The target is the tail terminator from unclassified Caudoviricetes.

Target sequence: MTAPTITAIRENTEDATLGVLPYEIEIRGQFEPSVKVVRTMDLETGSMSVSVQTPVADGKPLLSLSAMDQVARRILPGARVLMSSKAHGAVKRRIYAADSH

Starting nanobody, numbered sequentially: QVQLVESGGGLVQPGGSLRLSCAASGFIFRYADLNWYRQVPGQGLEWVTSIDDWGSTSYADSVKGRFTVSRDNPKSTVSLQMNSLKPEDTGVYYCMADEWFRPGRKHWGQGTQVTVSS

Modelled complex:
């Protein structure tokens, strides 16, 4: 059994709002809109975070925890988990942060 | 600028139905959890229902089986279908958007009045 291979992580500037930049994720060369990824900047402090959400079907997340971490670290080097929801029902969410120096 | 505008309130007899809508702008709607709250006269603010950004719903016990929440991401709207209305459902109904990737960042509408009386 092979974990999903992430083939692209692209900024979606068209959907961006103030301090929020969504990303588009490709898995095996195919855009995967069910995976939601945003980079967020706190406009007062400049602190950066990345949030990753994966769908869960039949108890199995589309992105493994390590794949979620990989996506976050590609966007925000040094990112570590701040908050993780349990996989319950339809999605699993993680928020990552690193200090912006 | 974030805006949430509720509509669809009004006066209805007990047992009747209303459909509320909330139109949203200024944030990425498809990434927000949406909620309905109500302010009942003489009471505090009461949670009614939620629909998360994946479409999973939850309801307060007092409205289960009578109310249905839904969202239309392309139109940036969340709706509340209220059936079998009772006088105790009277109040001001607010929608609230919670951007899950920004914990504690909540956006509120100004509310729409629902009055259930004979």

All structures and outcomes here come from computer predictions, not from measurements.

Problem: How would F27E+R30F+F101Y change the interaction with the target?

Solution: It is predicted to weaken it relative to the reference, the best design so far (here, the start). In the binder's CDR1, F27 grazes target T17, while R30 forms a salt bridge with target D15 and a backbone hydrogen bond to target K36. In CDR3, F101 rests on target V20 and V38. The mutant cannot be placed reliably, and no single edit can be blamed.

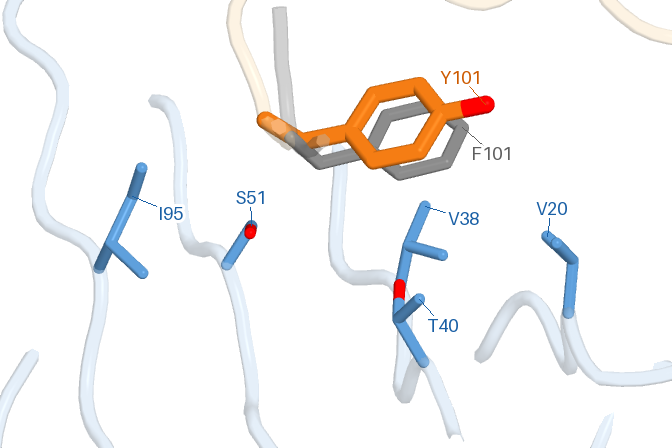
F101Y near target V20, V38 and T40, with the old side chain gray, the new one orange and target residues blue. Throughout, dashed lines are the polar contacts of just the one model drawn; the text goes by what most predictions agree on, which may be fewer bonds.

Problem: Would the binder bind better or worse after R30M+W100S+F101N?

Solution: Far worse, the prediction says. In the reference, CDR3's W100 lies against target S51, V52, Q53 and R93. Small polar side chains at 100 and 101 offer much less surface to bury, and methionine lacks R30's charge. Any of these could contribute, but the mutant's pose is uncertain.

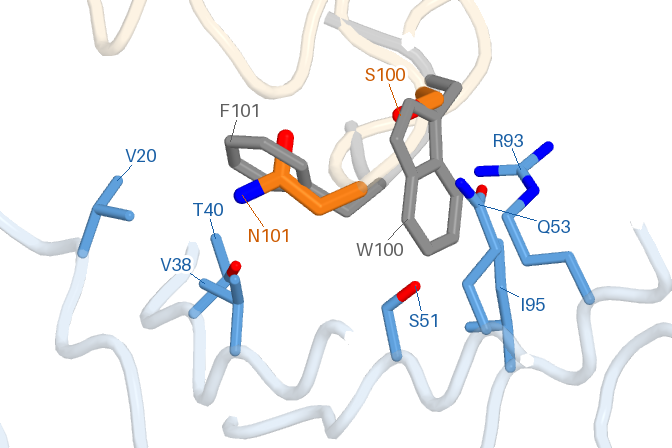
F101N and W100S near target V20, V38, Q53 and R93.

Problem: How does F101L alter the way the binder recognises the target?

Solution: Modelled recognition worsens, and no dependable pose emerges. Leucine is still hydrophobic, so greasiness alone seems insufficient. Target V20 and V38 may be better covered by a broad, flat ring.

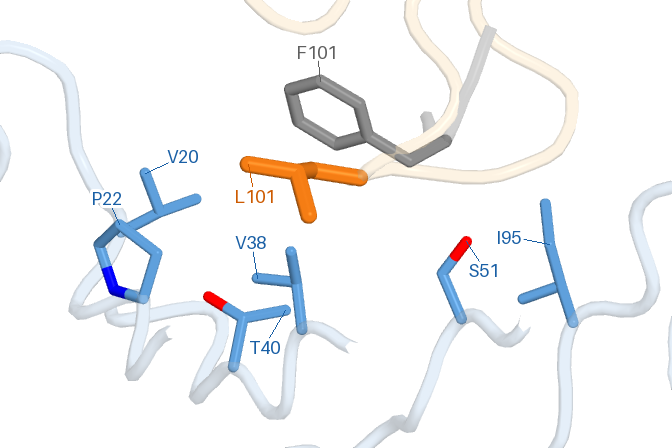
F101L near target V20, P22 and V38.

Problem: Assume F27L+Y31I+F101N were introduced. Is binding predicted to drop?

Solution: Yes, sharply. Each edit removes an aromatic ring, including that of CDR1's Y31, which nestles against target P22, K36 and V38. Lost packing is a plausible cause, though the edits cannot be separated and the new contacts are unknown.

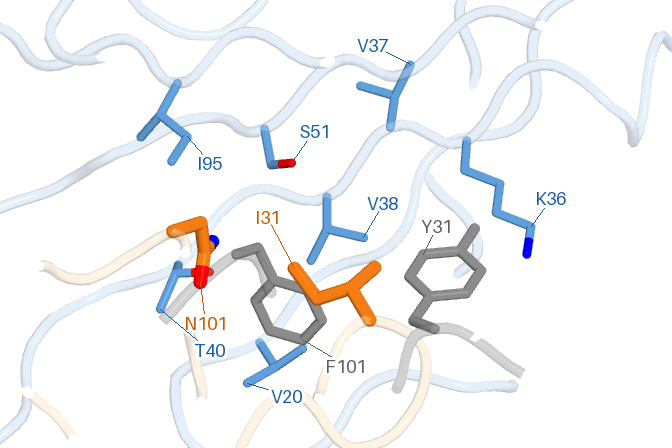
F101N and Y31I near target V20, K36 and V38.

Problem: Does R30W leave binding unchanged?

Solution: No, predicted binding goes down. Tryptophan is bulky and neutral, so it cannot replace arginine's salt bridge with D15 on a target helix. That may explain why the mutant finds no convincing position.

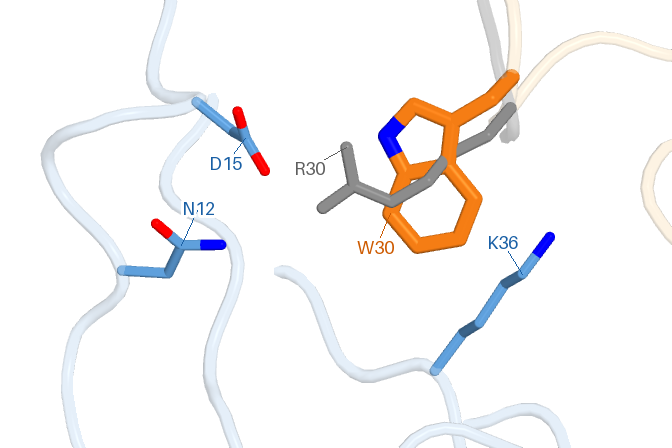
R30W near target N12, D15 and K36.

Problem: How would Y31H+D33E+F101M change the interaction?

Solution: It is expected to weaken it greatly. CDR1's D33 forms a salt bridge with target R93, and glutamate keeps the charge but reaches farther. Histidine and methionine reshape the side chains flanking target V38. Without a trustworthy pose, the cause stays open.

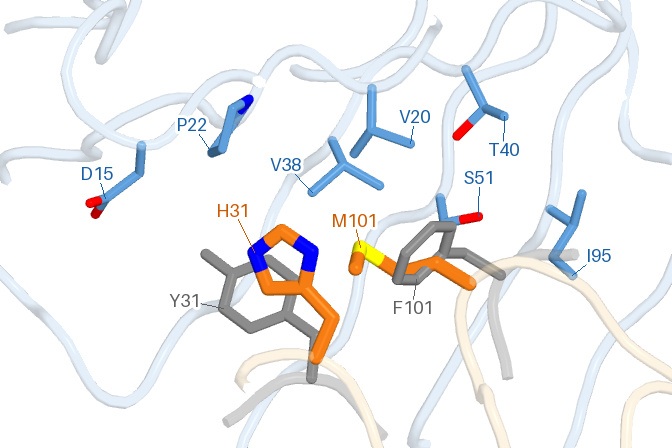
F101M and Y31H near target V20, P22 and V38.

Problem: Would binding be better or worse after I28Q+R30H+W54V?

Solution: Worse, according to the model. In the reference, CDR1's I28 leans on target P22, and CDR2's W54 covers target S34, P55, A90 and V91. The mutant, whose placement is doubtful, makes 28 polar, largely removes the charge at 30 and shrinks 54. Their separate effects are unknown.

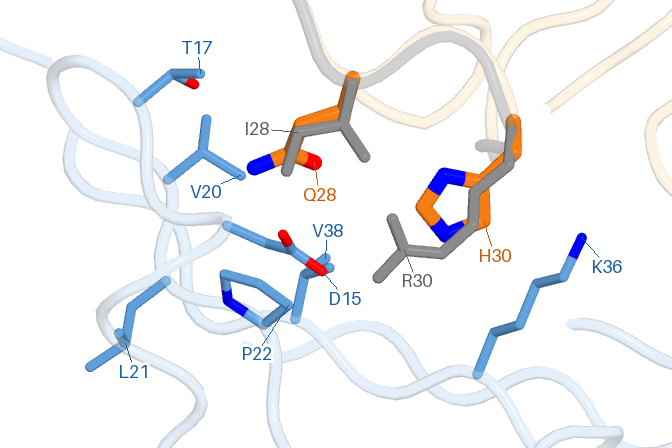
I28Q and R30H, laid onto the earlier design's pose, near target D15, P22 and K36.

Problem: How does I28L+D52Y+D53R alter recognition?

Solution: Predicted recognition worsens greatly. In CDR2, D52 has no consistent partner, but D53 makes salt bridges with target K36 and R93, a backbone hydrogen bond to K36 and a hydrogen bond to target Q53. Arginine would put a long, positive side chain among positive neighbors. Repulsion or crowding is plausible, but no firm pose confirms it and the other edits may contribute.

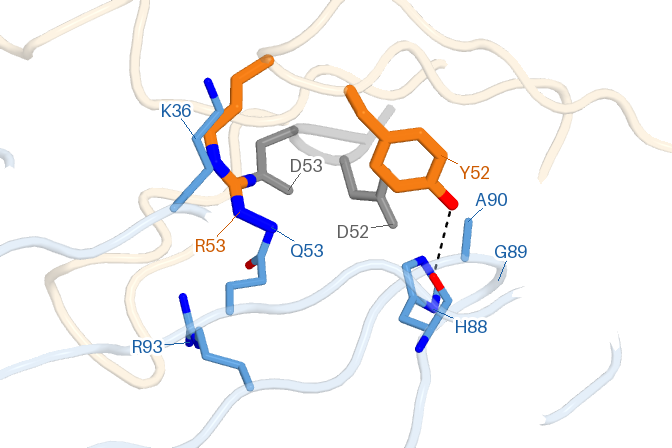
D53R and D52Y near target K36, Q53, H88 and R93.

Problem: Assume Y31V were introduced. Is binding predicted to drop?

Solution: Yes, steeply, and the complex is left poorly defined. Valine is probably too short to span target P22, K36 and V38 as the tyrosine ring does.

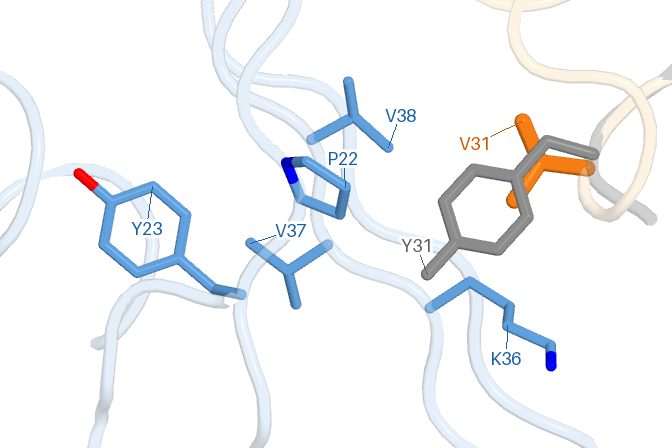
Y31V near target P22, K36 and V38.

Problem: Does Y31D leave binding unchanged?

Solution: No, computed binding falls a long way, with no credible pose. Aspartate could in principle pair with target K36, but this largely nonpolar patch appears to want a ring more than a charge.

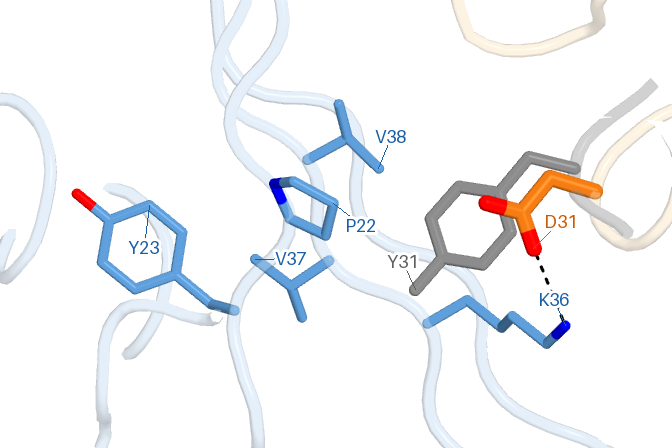
Y31D near target P22, K36 and V38.

Problem: How would D53Q change the interaction?

Solution: It is predicted to weaken it greatly. Glutamine gives up the salt bridges to target K36 and R93 and is longer than aspartate. The pose is unresolved, so lost charge cannot be told apart from poor fit.

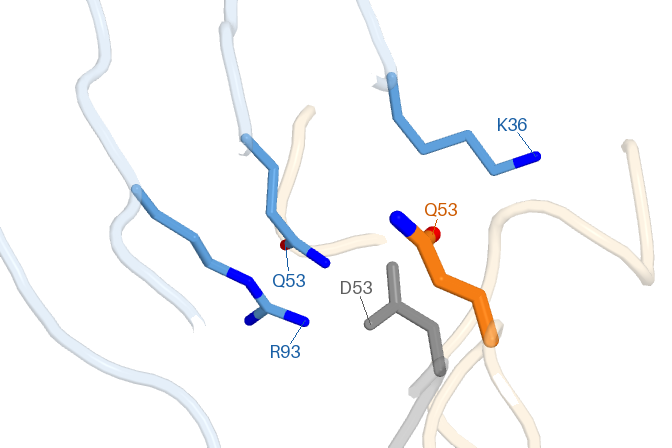
D53Q near target K36, Q53 and R93.

Problem: Would binding be better or worse after I28L+D53S+W54N?

Solution: Better, as modelled, so this mutant becomes the reference. L28 keeps the contact with target P22. S53 loses the salt bridges and the backbone bond but still hydrogen-bonds to target Q53. N54 trades tryptophan's broad coverage for hydrogen bonds to target K36 and the backbone of target S34, against which it also sits. No edit earns the credit alone, but charge at 53 is evidently dispensable here, perhaps because serine is small and N54 takes over K36.

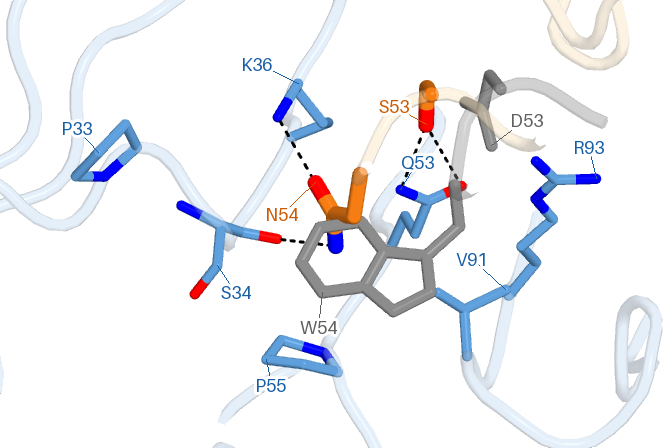
W54N and D53S near target S34, K36, Q53 and R93.

Problem: How does L28I+R30N+F101H alter recognition?

Solution: Modelled recognition becomes far worse, and the pose is unreliable. Isoleucine at 28 was compatible with the starting interface, so suspicion falls more on the other edits. Asparagine cannot form a salt bridge with target D15, and histidine brings a smaller, polar ring to target V20 and V38.

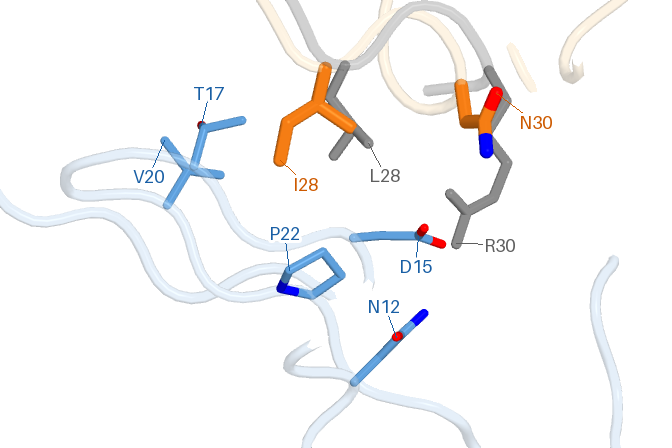
L28I and R30N near target D15, V20 and P22.

Problem: Assume R102T were introduced. Is binding predicted to drop?

Solution: No, it is predicted to stay about level, and the reference stands. CDR3's R102 hydrogen-bonds to the backbone of target L18, whereas threonine only brushes target V20 and T40. That bond apparently adds little.

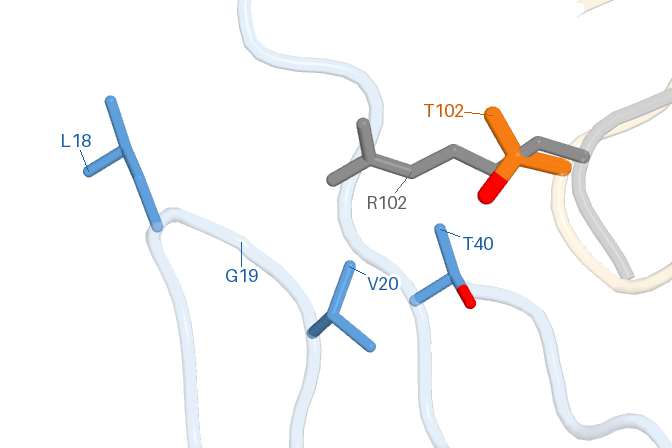
R102T near target L18, G19, V20 and T40.

Problem: Does S56E leave binding unchanged?

Solution: No, predicted binding goes up, and the edit joins the reference. CDR2's S56 only skims target A90. The longer, negative glutamate reaches a hydrogen bond with H88 in a target loop and a salt bridge with target K92, which likely explains the gain.

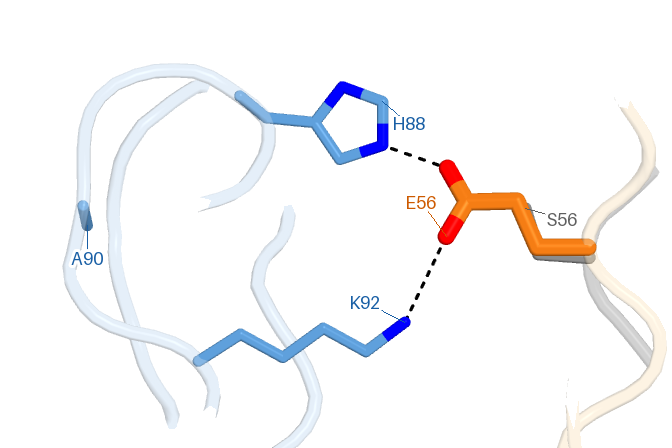
S56E near target H88, A90 and K92.

Problem: How would F101Y change the interaction with the target?

Solution: It is predicted to strengthen it, and the edit is kept. In this reference F101 rests on target V38 alone, while Y101 lies across target V20, V38 and T40. Tyrosine keeps the ring and extends it with a hydroxyl, apparently filling the site better. The same edit was in the weaker first mutant, so its companions or the earlier background probably caused that loss.

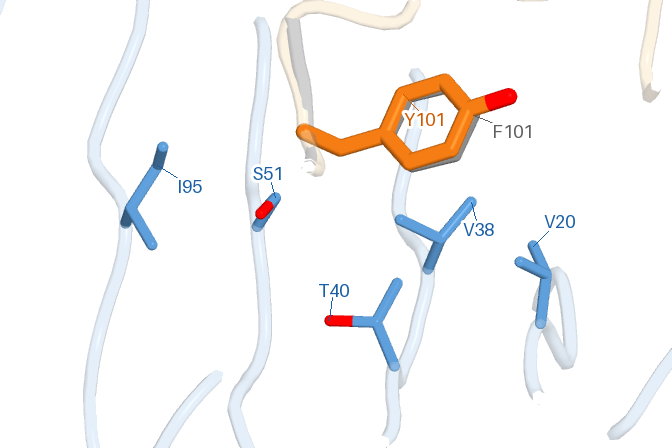
F101Y near target V20, V38 and T40.

The best design carries I28L+D53S+W54N+S56E+F101Y. It has a confidently modelled interface and is predicted to bind far better than the start.

Final sequence: QVQLVESGGGLVQPGGSLRLSCAASGFLFRYADLNWYRQVPGQGLEWVTSIDSNGETSYADSVKGRFTVSRDNPKSTVSLQMNSLKPEDTGVYYCMADEWYRPGRKHWGQGTQVTVSS

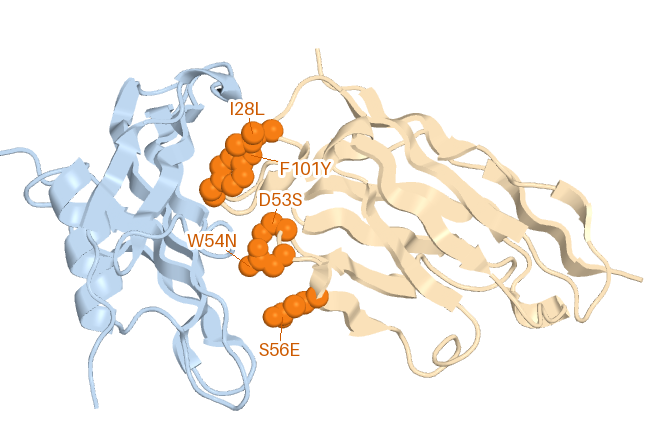
The final complex, with the target pale blue, the binder pale orange and side chains that differ from the start as orange spheres.

The predictions favor aromatic rings over the target's strands: binder Y31 against P22, K36 and V38, and binder Y101 across V20, V38 and T40. Binder W100 covers target S51, Q53 and R93, L28 meets target P22, and P103 meets target M83 and I95, though none of these three was tested alone.

Around this core, they favor complementary charges: binder R30 for target D15, D33 for target R93, and E56 and the unedited D52 for target K92. Small polar residues, serine and asparagine together, suit binder positions 53 and 54, while 102 tolerates threonine.

They disfavor giving up the ring at binder position 31 or 101, replacing R30, and putting a long side chain at 53.